Side-chain swaps in a nanobody against a putative pre-16S rRNA nuclease

The nanobody covers a mixed surface on a putative pre-16S rRNA nuclease from Actinomycetota: a loop with exposed aliphatic side chains, the histidine-bearing strand that follows it, and neighbouring helices that offer alanines and valines alongside glutamates.

Target sequence: MRRGVRLALDWGRARIGVAASDPDGILAHPVETVPAGPAAMARIGALVAEYEPLEVVLGLPRNLAGVEGPAAVAMREVAGSLAAALPDVPIRLVDERLTTVTASRQLSGAGRDARRQRSVIDQAAAVALLEMALQHERTTGRPPGEPLRASEAGRDPADE

Starting nanobody: EVQLLESGGGEVQPGGSLRLSCAASGFTFYLYVMSWYRQAPGKQREWVSTINILGSTAYAESVKGRFTISRDNAKNTLYLQMSSLRAEDTAVYYCAKIAPNSRGRGPLGLTPDYWGQGTLVTVKP

The two are predicted to dock like this:
């Protein structure tokens, strides 16, 4: 296990769930829910400055068969914007197919209202995403998911 | 207002078992990481165990394999099942709510923001 805090982002259309780990990668915990919109990138930047993470984990939506569609394409654009705004922090794209299901299942004992609150689901999904990433690194000894593609890392348009 | 009410402490022989409970109110319990701490007479308060919002756990080395932390989000209750108790486990045990957005100050980088009043566990010599 690499030493350092990880941040995880479950980047939704309306809201972004944020989770963090301890420096030893033992547990993930919720941090906050950030409203999507013009101020979101600035708020994520402030969290990165505060936590000084080893890397940022971004959920990559795929269908249950593991296929990337338009939602995954959009998320790769978000990853590029994050990398441009946060040049000193690596971004890892991690499969999120099961994180919402896992979070909803774990919260089922909290009562009917908890499972219907969207901000609760978003925060729990971010924790589940990060727990999966930490467990993958524990098991394999390698960073989770995949790095940004060269086209996503903000290449100069003149290089086309 | 946040309230954390511990119960289940008492006297036990070495090798015995106890189950501690912490009834929580005044906050949205299932959104928060929760911990147990303990303080022996004349000593500093020390971390015992932590459970996150999805049920993943961590333990201090001194209690690993003997203590089990759990939570019941429907009942807003945190538990600590203690077994194979030793004289060195004698302490006041505290339930703790972990502050949101904690950073680098406590065990696992997590800092409590509220504490219960504690419940005394005494393991006879």
């Amino acid at each position: 296990m690499r030493r350092g805090v990880r941040l995880a982002l479950d980047w939704g259309r309306a809201r972004i769930g944020v989770a963090a780990s301890d420096p030893d990668g033992i547990l993930a915990h919720p941090v906050e829910t950030v409203p999507a919109g013009p101020a979101a990138m600035a708020r994520i930047g402030a969290l990165v400055a505060e936590y000084e993470p080893l890397e940022v984990v971004l959920g990559l939506p795929r269908n249950l068969a593991g296929v990337e569609g338009p939602a995954a394409v959009a998320m790769r654009e978000v990853a590029g914007s994050l990398a441009a705004a946060l040049p000193d922090v690596p971004i890892r794209l991690v499969d999120e197919r099961l994180t919402t299901v896992t979070a909803s299942r774990q919260l089922s004992g909290a009562g009917r209202d908890a499972r219907r609150q969207r901000s609760v689901i978003d925060q729990a999904a971010a924790v589940a995403l990060l727990e999966m990433a930490l467990q993958h690194e524990r098991t394999t000894g390698r960073p989770p998911g995949e790095p940004l593609r060269a086209s996503e890392a903000g290449r100069d348009p003149a290089d086309e | 207002e946040v309230q954390l009410l511990e119960s289940g402490g008492g006297e036990v022989q070495p090798g015995g078992s106890l189950r501690l409970s912490c009834a929580a109110s005044g906050f949205t319990f299932y959104l928060y990481v929760m911990s147990w701490y303990r303080q022996a007479p004349g000593k500093q308060r020390e971390w015992v165990s932590t459970i996150n919002i999805l049920g993943s756990t961590a333990y201090a080395e001194s209690v690993k394999g003997r203590f089990t932390i759990s939570r019941d989000n429907a009942k807003n209750t945190l538990y600590l099942q203690m077994s194979s108790l030793r004289a060195e486990d004698t302490a006041v045990y505290y339930c703790a709510k972990i502050a949101p957005n904690s950073r680098g100050r406590g065990p696992l980088g997590l800092t409590p923001d509220y504490w219960g009043q504690g419940t005394l566990v005494t393991v006879k010599p």

All structures and binding outcomes here come from computer prediction, with nothing measured at the bench. Numbering runs sequentially along each chain, without an antibody scheme. Each design is built on and compared with the best so far, called the reference.

The first design is S102P, at a CDR3 serine that only grazes target H29 and Y51. The swap is predicted to be tolerated, with no gain, so the reference stays. Proline rests more fully against target H29, apparently too small a change to matter alone.

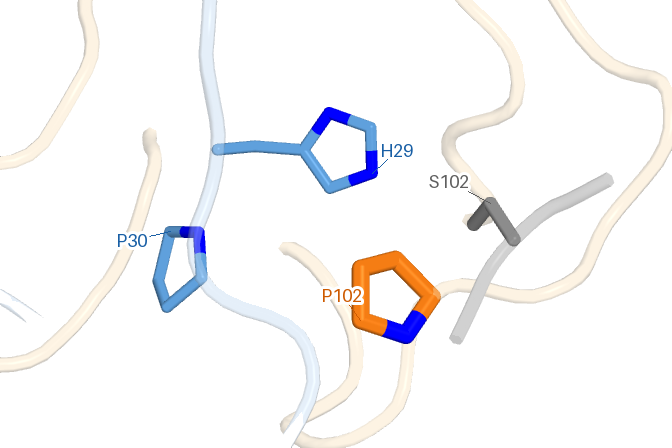
S102P near target H29 and P30, with the old side chain gray, the new one orange and target residues blue. In every panel, a dashed line is a polar contact in that particular model; the description keeps to bonds found in a majority of the models.

Y30S changes a CDR1 tyrosine that lies against target L107, A110, A114 and V120. This design is superior by the score and becomes the reference. Serine keeps just a faint touch on target A110, so added contact cannot explain the gain. Perhaps the large ring hinders the seating of the other loops.

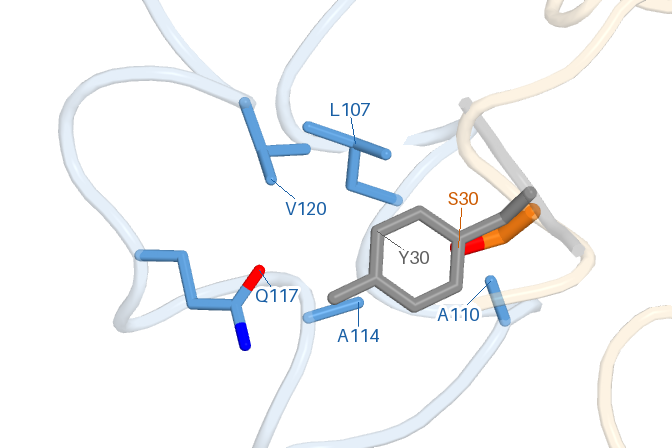
Y30S beside target L107, A110, A114 and V120.

In CDR2, L54S replaces a leucine that contacts target Q106, V127 and A128. The predicted effect is strongly negative, and leucine stays. Serine hardly reaches target E131 and gives up the nonpolar contacts, which suggests that this helix face needs a hydrophobic side chain over it.

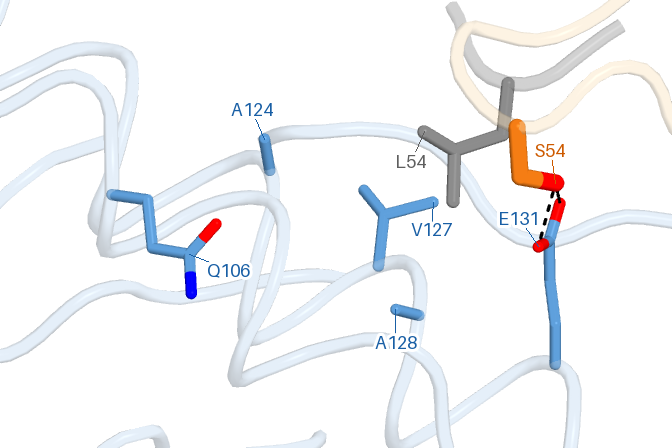
L54S with target Q106, V127, A128 and E131.

Next comes S30Y+Y32H+T111K. Binder S30 brushes target A110, while Y32 in CDR1 and T111 in CDR3 have no lasting contact with the target. The combination is inferior by the score and is dropped. The restored tyrosine meets target L107 and A110, and the other two positions remain unengaged. Undoing Y30S is the simplest explanation, though the other swaps could contribute.

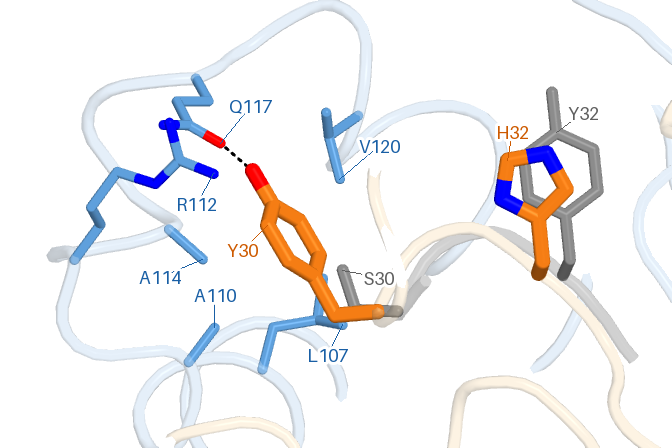
S30Y and Y32H, with target L107, A110, A114 and V120.

L54I+R103K+L108I changes the leucine over target Q106, V127 and A128, plus two CDR3 residues. R103 forms a salt bridge with target E50 but sits near the positive target R43, and L108 covers target D22, I26 and L27. The predicted effect is neutral, leaving the reference unchanged. I54 contacts target A124, V127, A128 and E131, K103 keeps the salt bridge and adds target Y51, and I108 retains only target L27. Hydrophobicity and charge are conserved, which probably explains the tolerance, although gains and losses may cancel.

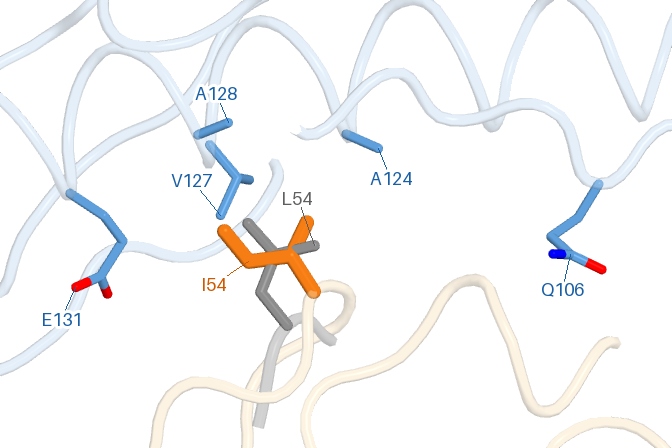
L54I against target A124, V127, A128 and E131.

S56W+S102H+L108F involves a CDR2 serine hydrogen-bonded to target E131, the serine skimming target H29 and Y51, and the leucine on target D22, I26 and L27. It is predicted to be severely damaging and is discarded. W56 lies along target E131, Q135 and R138 without the hydrogen bond, H102 scarcely meets target Y51, and F108 loses target L27. Trading a polar bond for bulk may be costly, but the three effects cannot be separated.

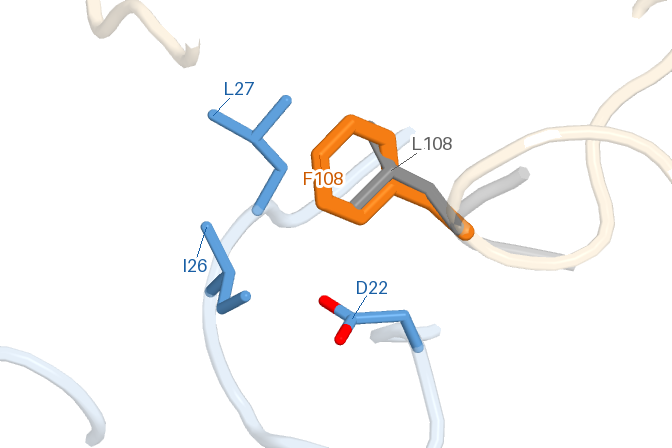
L108F at target D22, I26 and L27.

In V33S+I98N+S102P, the CDR1 valine lightly touches target H29 and P30, I98 in CDR3 has no regular target partner, and S102 again skims target H29 and Y51. The predicted effect is positive, and all three swaps enter the reference. S33 now hydrogen-bonds to target H29, P102 sits against target H29 and V31, and N98 stays out of contact. Since S102P alone was neutral earlier, the new bond to the histidine is a plausible cause, though N98 or the proline could help by shaping CDR3.

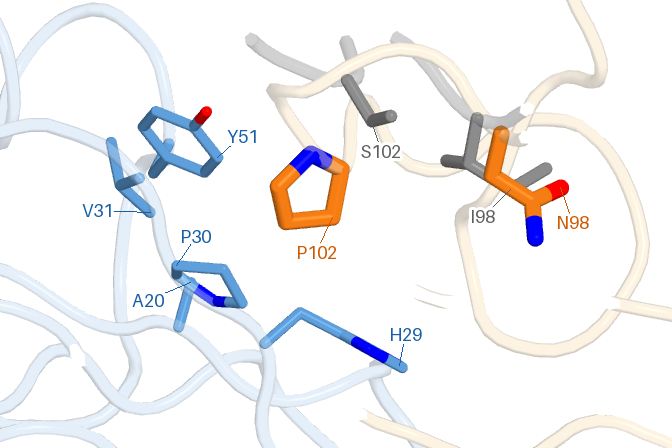
S102P and I98N, with target H29, P30, V31 and Y51.

S56D alters only the serine that hydrogen-bonds to target E131. By the score it is inferior, so serine is kept. Aspartate still touches the glutamate, but the bond is gone and two negative charges now sit together, probably repelling each other.

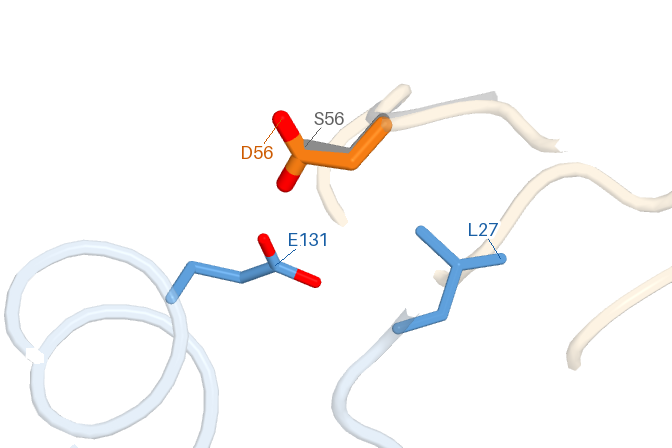
S56D near target L27 and E131.

P100F+P102I+L108Y lies wholly in CDR3. P100 has slight contact with target P30 and V31, P102 rests on target H29 and V31, and L108 covers target D22, I26 and L27. The design is far inferior by the score and is set aside. Yet F100 reaches target P30, V120 and Q123, I102 contacts target A20, H29 and Y51 with a backbone hydrogen bond to the last, and binder R103 gains a salt bridge to target E32. Y108 loses target L27. These contacts do not readily explain so large a drop; removing two prolines while adding two aromatic rings may disturb the loop's shape.

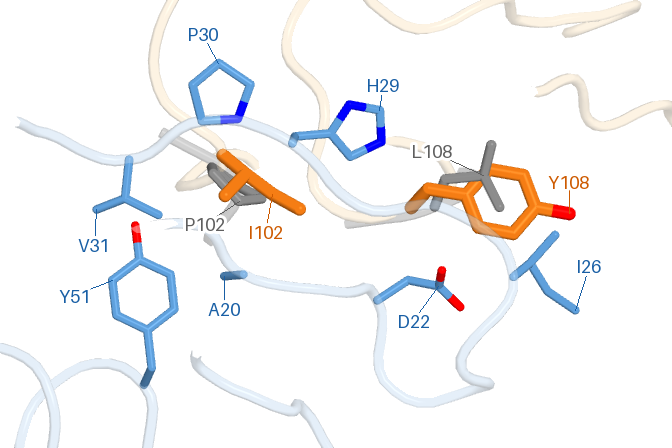
P102I and L108Y among target A20, D22, I26, H29 and Y51.

N52P replaces a CDR2 asparagine that hydrogen-bonds to both target E131 and the backbone of target A28. The swap is predicted to be very damaging and is not kept. Proline touches target L27 but can make neither bond. Despite some new contacts elsewhere, binder S33 loses its bond to target H29, binder I53 leaves target P30, and binder L54 leaves target V127. The asparagine therefore seems to position its neighbours as well as bridging the target's strand and helix.

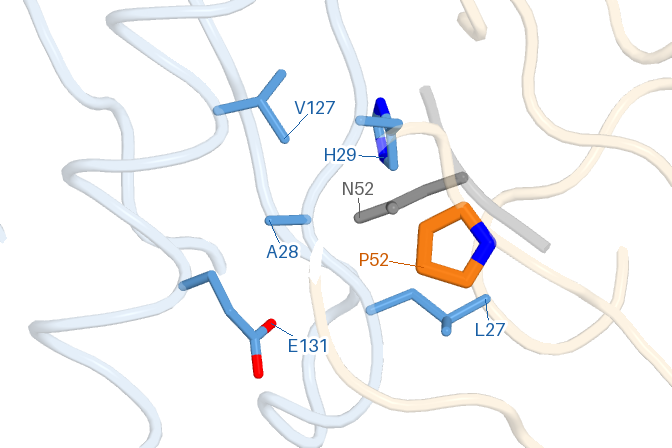
N52P with target L27, A28, H29, V127 and E131.

L108F now appears alone, at the leucine covering target D22, I26 and L27. Its predicted effect is negative, and the reference holds. Phenylalanine touches the same residues, so the contacts offer no explanation. A flat, rigid ring may simply fit this loop less well than a branched aliphatic chain.

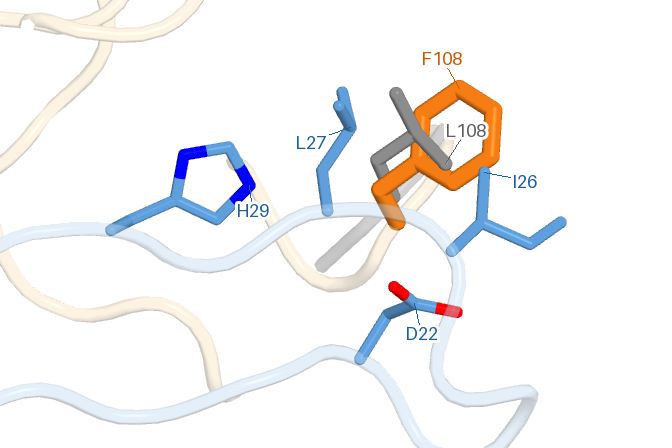
L108F beside target D22, I26, L27 and H29.

L31W+S33Y+L54Y changes a CDR1 leucine on target R116 and V120, the serine bonded to target H29, and the leucine on target V127 and A128. The result is greatly inferior by the score, and none of it is carried forward. The nanobody can no longer be placed reliably on the target, so no new contacts can be described. Three large aromatics may crowd the interface, but none can be singled out.

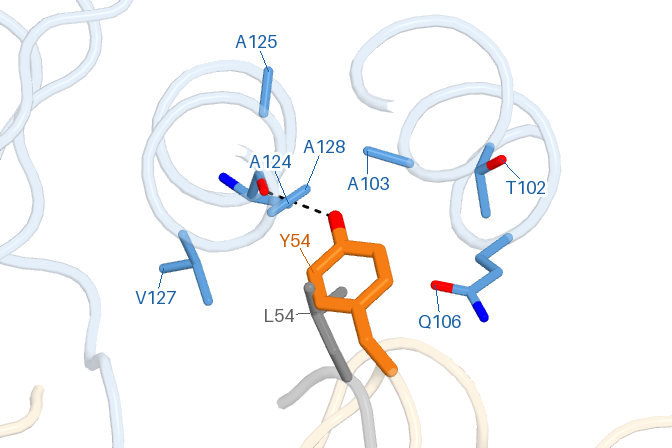
L54Y with target Q106, A124, V127 and A128.

L110I concerns a CDR3 leucine resting against target H29. It is predicted to be tolerated without benefit, and the reference keeps leucine. Isoleucine maintains that contact, while binder P102 shifts from target H29 and V31 to target E50, and binder L108 loses target L27. Either aliphatic shape seems adequate beside the histidine.

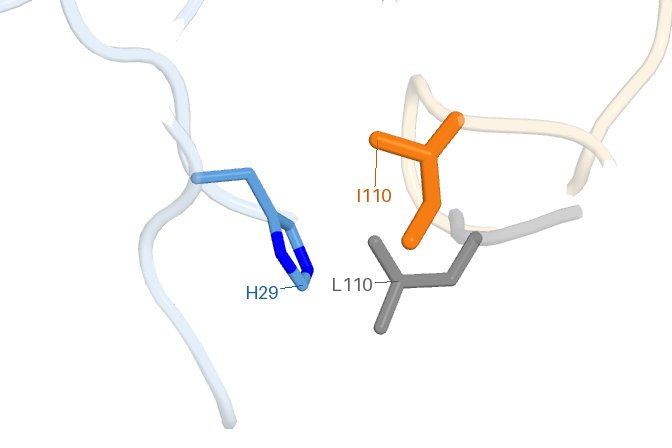
L110I next to target H29.

S33T+A99V+N101D changes the serine bonded to target H29 and two CDR3 residues: A99, which has no stable target contact, and N101, which grazes target V31 and Y51. The set is predicted to be advantageous and becomes the reference. T33 keeps the hydrogen bond and also presses against target H29, whereas V99 and D101 make no persistent contact. Elsewhere, binder L31 gains target Q123 and binder P100 settles on target V31 and Y51. Binder P102 leaves target H29 and V31, and binder R103 loses its salt bridge to target E50. Threonine's extra methyl group may improve the fit, but a reshaped CDR3 is just as plausible a cause.

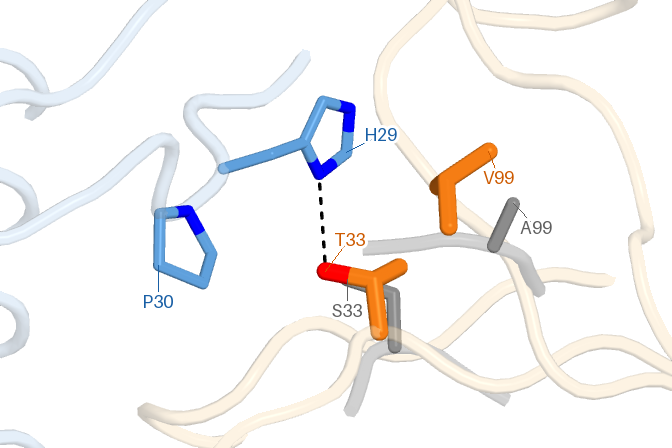
S33T and A99V, with target H29 and P30.

In I53V+S56K+P102L, the CDR2 isoleucine spans target P30, A124 and V127, S56 bonds to target E131, and P102 now lies on target E50 and Y51. The predicted effect is negative, so the reference stands. V53 no longer reaches target A124, L102 keeps only target Y51, and binder P100 loses target V31. K56 touches target E131 but forms neither a hydrogen bond nor a salt bridge, despite its opposite charge. Any of these losses could be responsible.

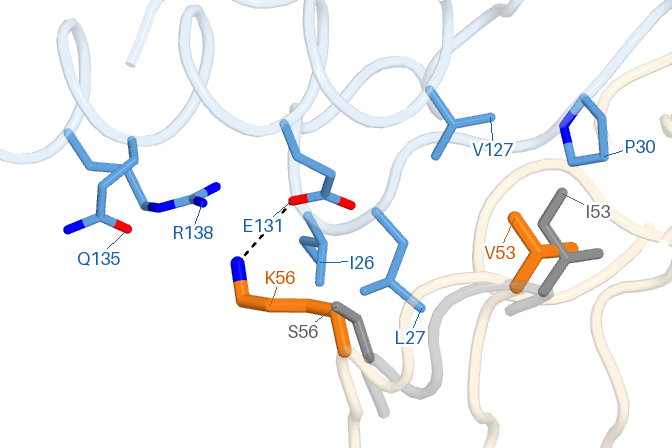
I53V and S56K, with target P30, V127 and E131.

The best design overall is Y30S+V33T+I98N+A99V+N101D+S102P relative to the starting nanobody. It is far superior to the start by the score, and its interface is predicted with confidence.

Final nanobody: EVQLLESGGGEVQPGGSLRLSCAASGFTFSLYTMSWYRQAPGKQREWVSTINILGSTAYAESVKGRFTISRDNAKNTLYLQMSSLRAEDTAVYYCAKNVPDPRGRGPLGLTPDYWGQGTLVTVKP

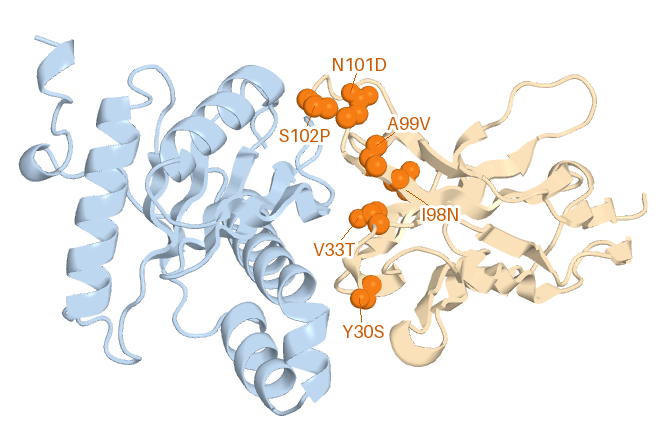
The whole final complex, with the target pale blue, the binder pale orange and side chains that differ from the start as orange spheres.

For this target, the predictions favor a binder anchored by CDR2. That means asparagine at 52 to bridge target A28 and E131, serine at 56 to hydrogen-bond to the same glutamate, and aliphatic side chains at 53 and 54 over target P30, A124, V127 and A128. In CDR1 they favor serine over tyrosine at 30, and a small hydroxyl side chain at 33 to bond with target H29, although the evidence at 33 comes only from combined swaps. In CDR3, the favored arrangement has prolines at 100 and 102 near target V31, E50 and Y51, with leucine or isoleucine at 108 on the target loop and at 110 against target H29.

The predictions argue against proline at 52, a small polar residue at 54, a negative charge at 56 and an aromatic ring at 108. Every design that adds several aromatics at once fares much worse, even where new contacts appear, so modest side chains with well-placed hydrogen bonds are the better predicted choice on this surface.